Nanobody mutations against an Actinomycetes carrier domain

The starting design is a 122-residue nanobody that sits against a largely helical patch of a carrier domain-containing protein from Actinomycetes. The target sequence may represent just one domain of that protein. All structures and binding outcomes here come from a prediction model rather than from measurement.

Target sequence: MTAEQTSEVAPVSAESVEAALLGFLGERVSTDITPDQDLFGSGLVSSMFAMQLVVHLEETYDIAIIGPELKLDNFRTVQSMTALVLRLRQAAGPVSGA

Starting nanobody: QVQLVETGGGLVQAGGSLRLSCAASGNSISNLPVGWYRQAPGKQRELVAAILGEDFTVYADSVQGRFTISRDNAKNAVYLQMNSLTPEDTAVYFCNAVVSLRSWFTGEDQYWGQGTQVTVSS

Structure prediction before any mutation:
Amino acid sequence: MTAEQTSEVAPVSAESVEAALLGFLGERVSTDITPDQDLFGSGLVSSMFAMQLVVHLEETYDIAIIGPELKLDNFRTVQSMTALVLRLRQAAGPVSGA
Amino acid sequence: QVQLVETGGGLVQAGGSLRLSCAASGNSISNLPVGWYRQAPGKQRELVAAILGEDFTVYADSVQGRFTISRDNAKNAVYLQMNSLTPEDTAVYFCNAVVSLRSWFTGEDQYWGQGTQVTVSS
């Protein structure tokens, strides 16, 4: 049995992050969302939900979104948030084998 | 360590405007999440507005469209422009800075000002 580590960190890929975000948003905004849809310009994201969304990303992917990363463009679309997560996961320490 | 001082409160007629300032001393609050909270008599403290980074702003529904939060990193300060004030806006307004957004939920690593009174008369 090639078991995964006991502390499961699901592989973080563009596809997995995008799918998870679409699912998370779909549960909360009652409409279909596309990865390139402007969440703020469309009115789908309330002020309080926007704050919760940032915290959700931090907790789900074990990343810190601080300083310059807390800019609106990083959260405007599912695609932008996916790119942010991937960038911050790489900066947070890829496997030490590198 | 950061000390926050709010200014700009006072008495204003309904329909009027006030601009609150939150000035930081000690360490910089540049790029830290900063929030304005208010507490009216007999009510729990509530978040009014926050600026999470340079341009990522959040507002309570009750103030959306009337209040604008902004920051000036060169002056190490955050501002709350309050327009179209009503008596329901009467409260002590507090400035709060946190190291990260998680701090707002954990209660740790937060810096609070002493508050400034805003009173809106009818």

Residues are numbered sequentially along each chain, not by an antibody scheme. In CDR2, the binder's Phe56 lies among the target's Ala50, Val54, Leu70, Lys71, Leu72 and Phe75, while Leu52 and Val58 flank the target's Met51. The binder's Asp55 hydrogen-bonds to the target backbone at Leu72. From CDR3, Leu101, Trp104 and Phe105 cover the target's Met51, Val54 and Val55, and Arg102 pairs with its Glu58. CDR1 and the framework add contacts through Asn31 and Leu47.

1. The first trial puts phenylalanine in place of the binder's Tyr59 and leucine in place of Trp104, and it scores above the starting design. Position 59 in CDR2 hydrogen-bonds to the target's Ser47 through its backbone, so the bond survives removal of the hydroxyl. Leu104 gives up the tryptophan's contact with the target's Met51, which the binder's Leu101 now reaches. The contacts offer no clear reason for the gain. Both mutations are carried forward.

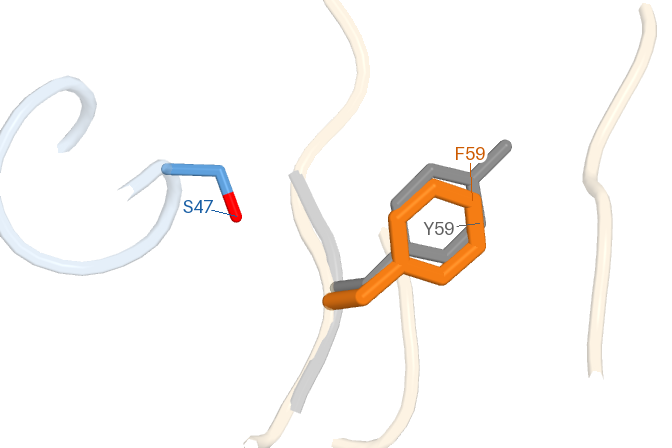
Phenylalanine in place of the binder's Tyr59 near the target's Ser47, with the old side chain gray, the new one orange and target residues blue. The close-ups each come from a single predicted structure, whose polar contacts are dashed; only those that persist from model to model count as bonds in the text.

2. With aspartate in place of both Asn31 in CDR1 and Glu54 in CDR2, the predicted effect is positive. Position 31 only grazes the target's Gly67 before and after, and position 54 loses a faint contact with its Leu70. Elsewhere, the binder's Arg102 gains a salt bridge to Glu59 and Phe105 settles on Met51 and Gln52, while Leu47 leaves Met51. Any benefit may therefore be indirect. Both aspartates join the best design so far.

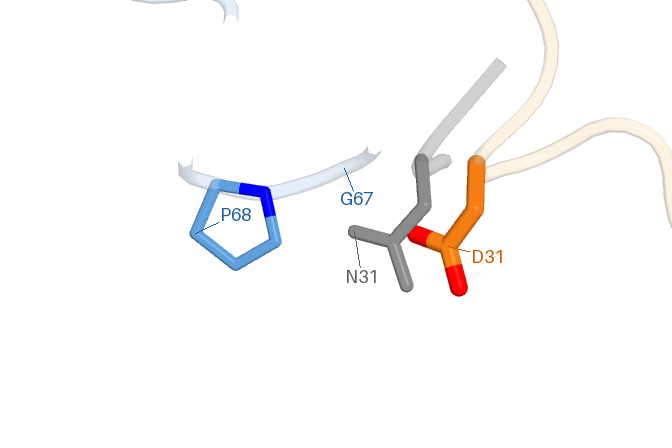
Aspartate in place of the binder's Asn31, with the target's Gly67 and Pro68.

3. Phenylalanine in place of Leu52, together with tyrosine in place of Phe56, is predicted to be severely damaging. The model finds no reliable placement for this nanobody. The original residues occupy neighboring hydrophobic sites, Leu52 on the target's Met51 and Leu70, and Phe56 among its Ala50, Val54, Leu72 and Phe75. Extra bulk or a buried hydroxyl could spoil that fit, but the two changes cannot be separated.

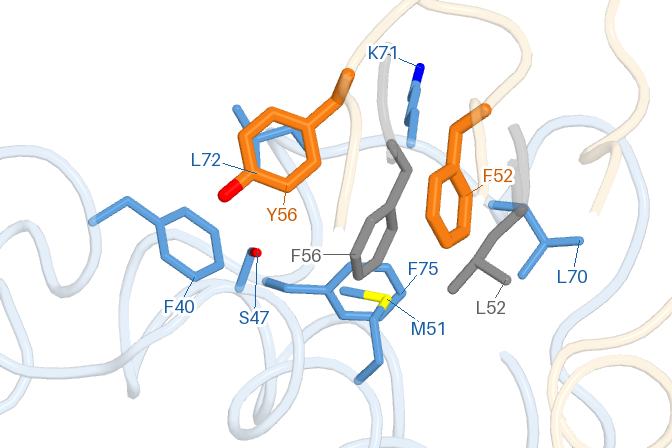
Tyrosine in place of the binder's Phe56 and phenylalanine in place of Leu52, with target residues including Met51, Leu70 and Phe75.

4. Asparagine in place of Asp55 scores below the best design so far. The aspartate's hydrogen bond to the backbone of the target's Leu72 gives way to a marginal contact. The two side chains are nearly the same shape, so the charged carboxylate, a better acceptor for a backbone NH, is probably what matters.

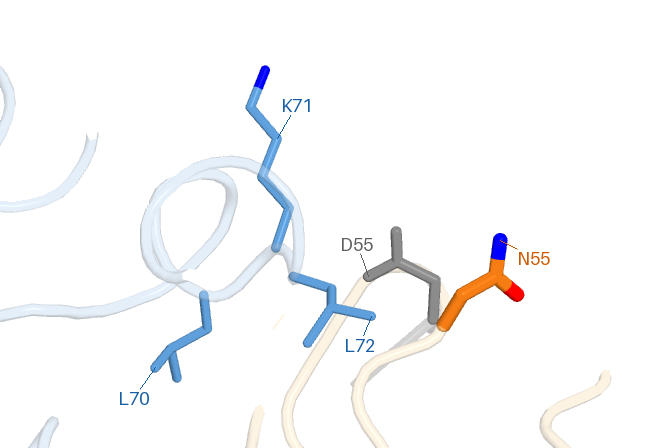
Asparagine in place of the binder's Asp55, beside the target's Leu70, Lys71 and Leu72.

5. Combining phenylalanine in place of Gly53 with asparagine in place of Asp55 is computed to be very unfavorable. Where glycine just brushes the target's Leu70, Phe53 makes a backbone hydrogen bond to it and rests on Gly67 and Pro68. However, Asn55 has no lasting contact, and the binder's Phe56 withdraws from the target's Ala50, Val54 and Phe75. The loss exceeds that of asparagine alone, suggesting that the new ring pulls CDR2 out of its seat.

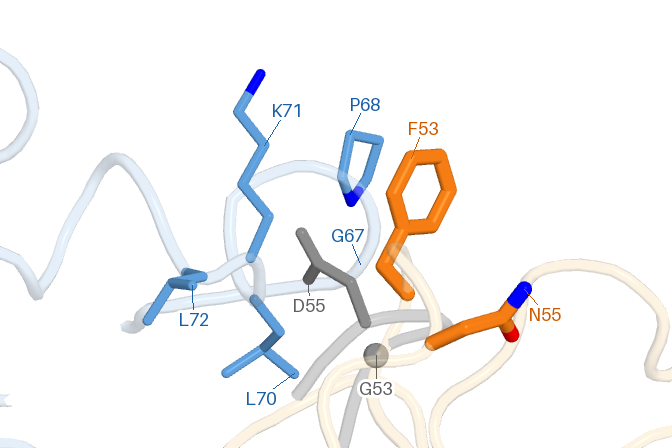
Phenylalanine in place of the binder's Gly53 and asparagine in place of Asp55, with the target's Gly67, Pro68, Leu70, Lys71 and Leu72.

6. Tyrosine in place of Phe59 and arginine in place of Val99 are predicted to be tolerated, scoring about level with the best design so far. The backbone bond from position 59 to the target's Ser47 persists, and Arg99 in CDR3 only skims the target's Ile66, where valine had no regular partner. This hints that the first trial's gain owed more to position 104. Neither mutation is kept.

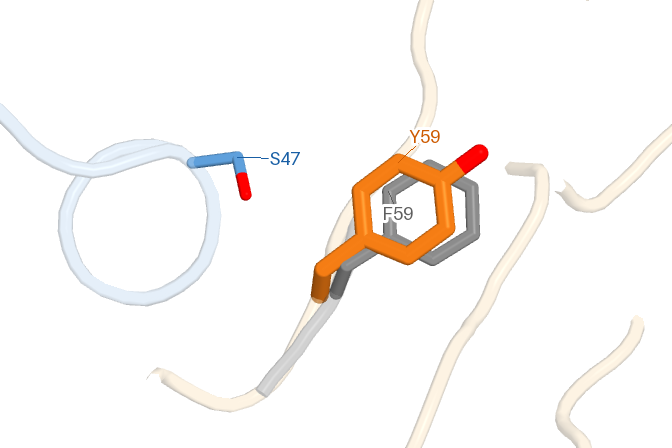
Tyrosine in place of the binder's Phe59, near the target's Ser47.

7. Glutamine in place of Pro33 in CDR1 makes the nanobody less likely to bind, by the model. Glutamine lies more fully against the target's Leu70 than proline does. The binder's Leu47 regains Met51, and Arg102 trades its Glu59 salt bridge for contacts with Glu58. A polar amide beside leucine, or the loss of proline's rigidity, may outweigh the added contact.

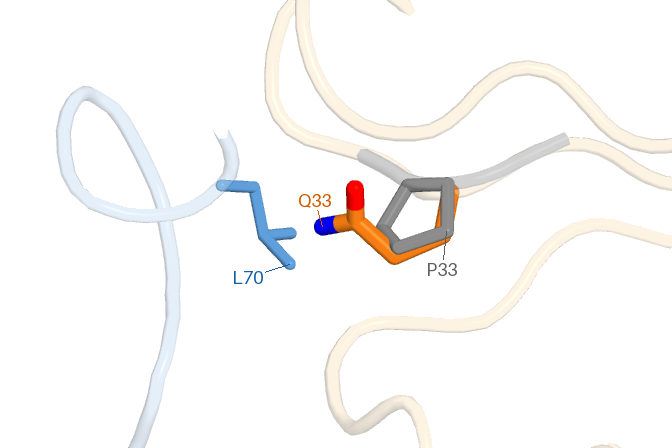
Glutamine in place of the binder's Pro33, next to the target's Leu70.

8. For tyrosine in place of Leu101, the predicted effect is strongly negative. The leucine rests on the target's Val54, whereas tyrosine also reaches Val55, Leu70 and Glu58, hydrogen-bonding to the glutamate. The binder's Arg102 pairs with Glu58 too, while Phe105 loses Gln52. The richer contacts do not explain the outcome, although the site may simply suit a compact, nonpolar side chain.

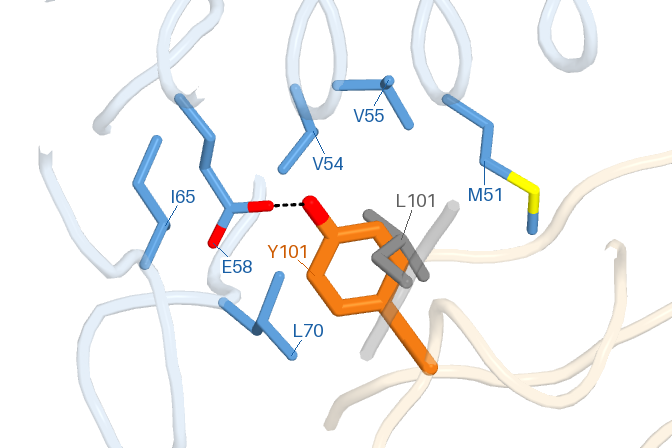
Tyrosine in place of the binder's Leu101, among target residues including Val54, Val55, Glu58 and Leu70.

9. Leucine in place of Phe105 is computed to be favorable. Both side chains lie against the target's Met51 and Gln52, so the gain involves no new partner. A smaller, more flexible hydrophobic group may fit this helix surface more comfortably than a flat ring. Leu105 becomes part of the best design so far.

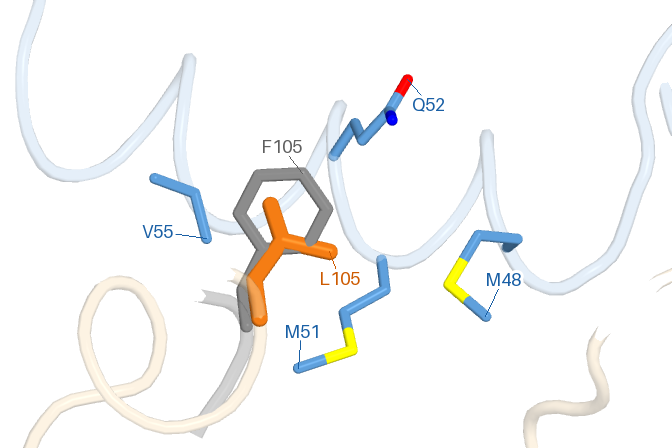
Leucine in place of the binder's Phe105, with the target's Met48, Met51, Gln52 and Val55.

10. Serine in place of Phe59, paired with glutamine in place of Leu105, scores far below the best design so far. Ser59 keeps the backbone bond to the target's Ser47, but Gln105 shifts from Met51 and Gln52 to Val55. The binder's Leu52 loses Leu70, and Arg102 leaves Val55 and Glu59 for Glu58. Removing hydrophobic cover from the target's Met51 is a plausible cause, though serine may contribute.

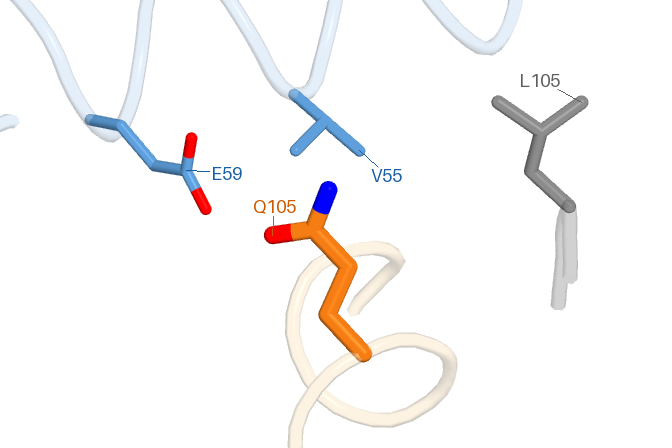
Glutamine in place of the binder's Leu105, with the target's Val55 and Glu59 and the old binder laid onto the new pose.

11. With phenylalanine in place of Asp55 and glutamine in place of Phe59, the nanobody is much less likely to bind, by the model. Asp55 lies against the target's Lys71 and bonds to the Leu72 backbone, and phenylalanine does neither. Gln59 retains the bond to the target's Ser47. The missing aspartate probably costs something, as in trial 4, but the ring at 59 may also support the nanobody's own structure.

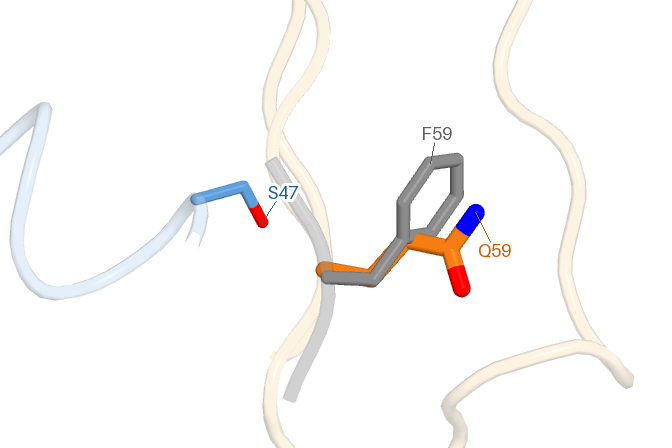
Glutamine in place of the binder's Phe59, near the target's Ser47.

12. Leucine in place of Phe56 is predicted to be highly damaging. The ring spans the target's Ala50, Val54, Leu70, Leu72 and Phe75, while leucine reaches only Phe75. As a lone mutation, this is good evidence that hydrophobicity is not enough here. The pocket appears to need a side chain broad enough to fill it.

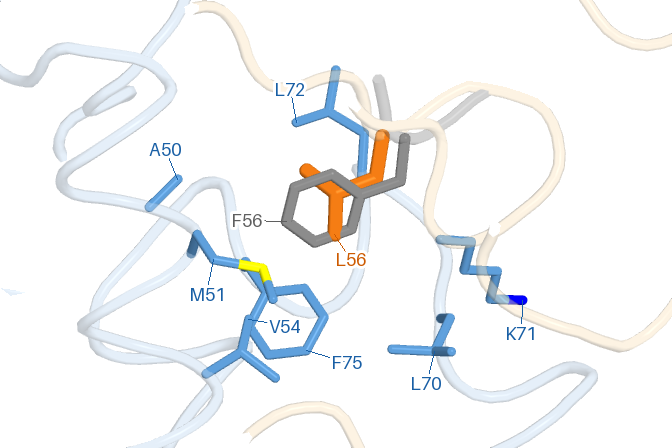
Leucine in place of the binder's Phe56, among target residues including Ala50, Val54, Leu72 and Phe75.

13. Threonine in place of Phe56 and phenylalanine in place of Leu105 have a large negative predicted effect. No dependable binding arrangement emerges. Phe105 was compatible with a well-defined interface earlier, so suspicion falls mainly on threonine, which is small and polar for the pocket that Phe56 fills.

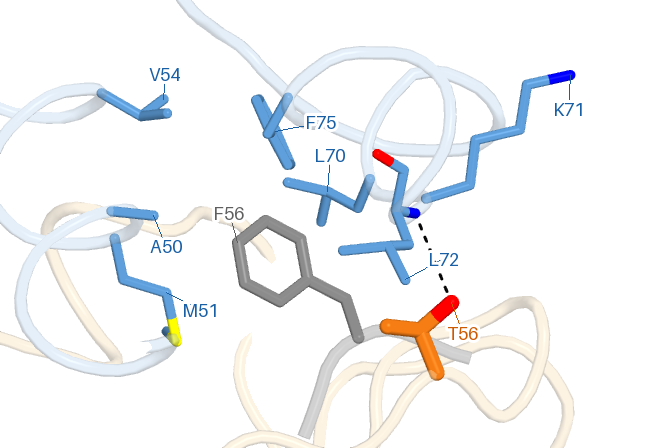
Threonine in place of the binder's Phe56, with target residues including Ala50, Val54, Leu70 and Phe75.

14. Threonine in place of Asp55, with tyrosine in place of Phe56, is computed to be strongly unfavorable. Thr55 loses the aspartate's hold on the target's Lys71 and Leu72. Tyr56 lies along the target's Leu70, Lys71 and Leu72 but no longer reaches Ala50, Val54 or Phe75. Its hydroxyl may keep the ring out of the nonpolar pocket, although either mutation could be responsible.

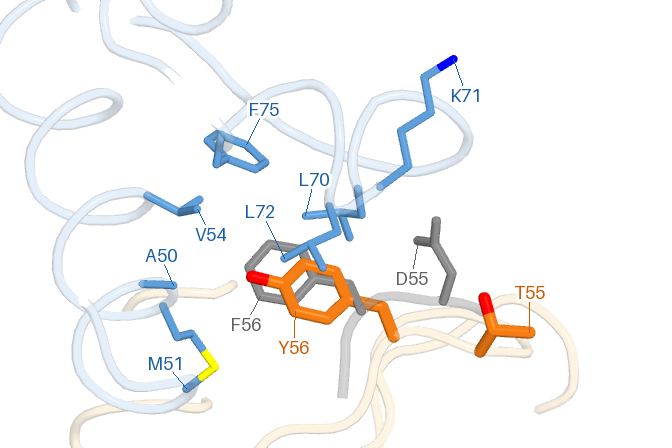
Tyrosine in place of the binder's Phe56 and threonine in place of Asp55, with target residues including Leu70, Leu72 and Phe75.

15. Arginine in place of Glu108 in CDR3 has essentially no predicted effect. Neither side chain makes lasting contact with the target, which probably explains why even a charge reversal goes unnoticed. The glutamate stays.

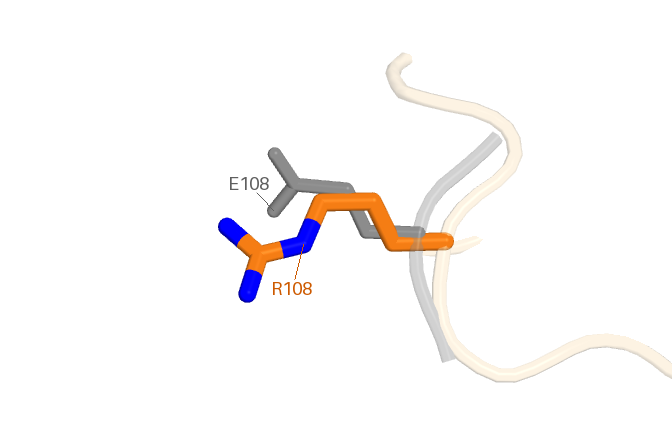
Arginine in place of the binder's Glu108, with no target residue close enough to draw.

16. Tyrosine in place of Leu52 and phenylalanine in place of Val58 together score well below the best design so far, a large loss. The model cannot settle on a complex. Leu52 ordinarily meets the target's Met51 and Leu70, and Val58 its Ser47, Met48 and Met51. Aromatic rings may crowd this methionine-rich surface, though neither is tested alone.

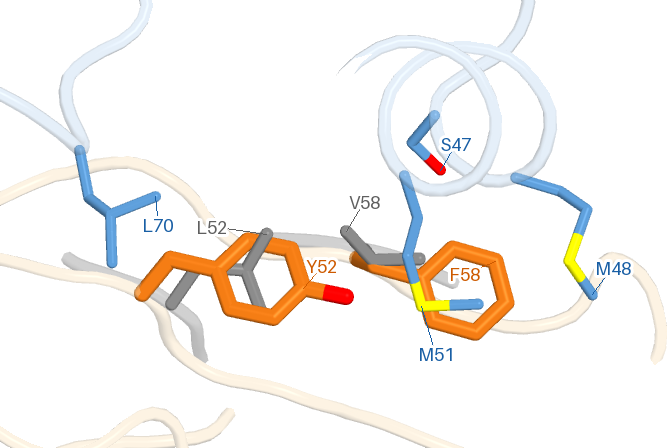
Phenylalanine in place of the binder's Val58 and tyrosine in place of Leu52, with the target's Ser47, Met48, Met51 and Leu70.

17. Arginine in place of Val99, this time alone, is predicted to be tolerated, with no real gain or loss. Neither residue consistently engages the target. As in trial 6, the position appears peripheral, and valine is retained.

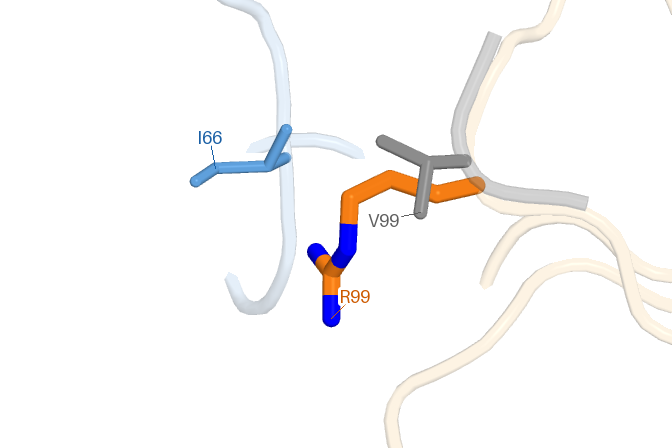
Arginine in place of the binder's Val99, with the target's Ile66.

18. Tryptophan in place of Phe56 and arginine in place of Leu101 make binding far less likely, by the model. Trp56 keeps the phenylalanine's partners and adds the target's Lys71. Arg101 keeps Val54 and adds Met51, a salt bridge to Glu58 and a hydrogen bond to the Ile65 backbone. Yet the binder's Asp55 loses its bond to Leu72. The larger side chains may displace CDR2, or the arginine may be costly to bury.

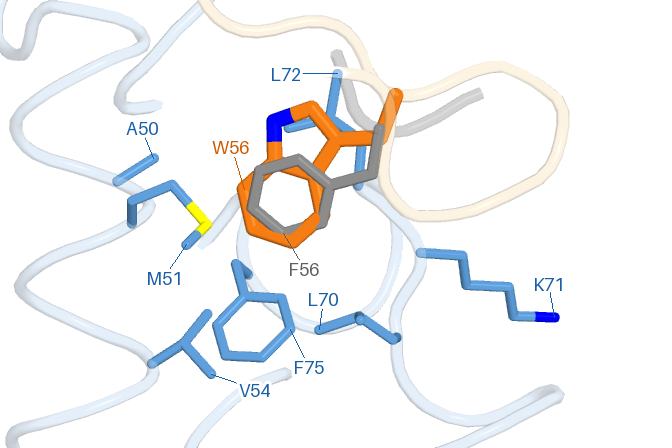
Tryptophan in place of the binder's Phe56, among target residues including Ala50, Val54, Lys71 and Phe75.

19. Tyrosine in place of Asp55 is computed to be unfavorable. It keeps neither the contact with the target's Lys71 nor the bond to the Leu72 backbone, and the binder's Phe56 picking up Lys71 does not compensate. Every replacement tried here forfeits that bond, supporting a specific role for the carboxylate.

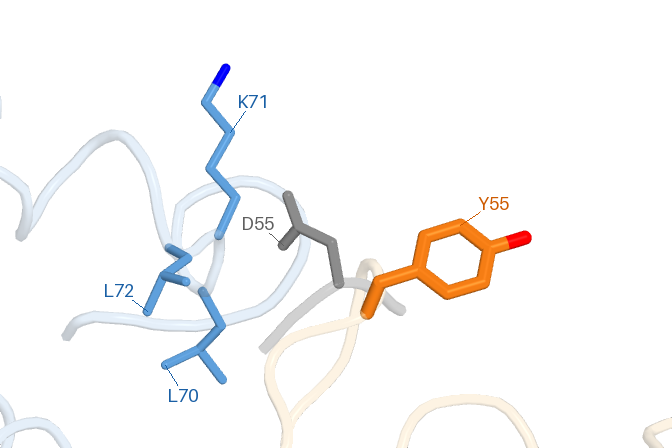
Tyrosine in place of the binder's Asp55, beside the target's Leu70, Lys71 and Leu72.

The best design overall comes from trial 9 and scores far above the start, with a confidently predicted interface. It carries aspartate in place of Asn31 and Glu54, phenylalanine in place of Tyr59, and leucine in place of Trp104 and Phe105.

Final nanobody: QVQLVETGGGLVQAGGSLRLSCAASGNSISDLPVGWYRQAPGKQRELVAAILGDDFTVFADSVQGRFTISRDNAKNAVYLQMNSLTPEDTAVYFCNAVVSLRSLLTGEDQYWGQGTQVTVSS

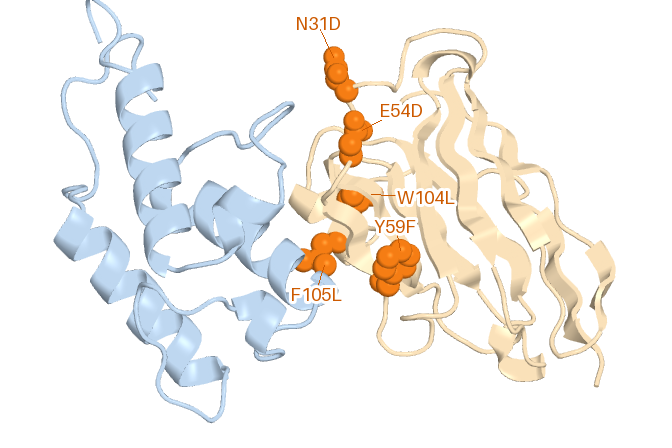
The final complex, with the target pale blue, the binder pale orange and side chains that differ from the start as orange spheres.

Against this target, the predictions favor a CDR2 built around phenylalanine at binder position 56, filling the pocket lined by the target's Ala50, Val54, Leu70, Leu72 and Phe75. Beside it they favor aspartate at 55, bonded to the target's Leu72 backbone. Around the target's Met51 and Val54, the preferred binder residues are modest and aliphatic: Leu52, Val58, Leu101, Leu104 and Leu105. The binder's Arg102 pairs with the target's Glu59, although no trial tests its importance. Binder position 59 bonds through its backbone and accepts phenylalanine or tyrosine, Gly53 and Pro33 are best left alone, and positions 99 and 108 tolerate arginine.

The predictions argue against shrinking Phe56, replacing Asp55, or putting bulky or polar side chains in the aliphatic positions, though several of those changes appear only in pairs. Extra contacts are no guarantee of better predicted binding, since several designs that add them score below the ones they come from.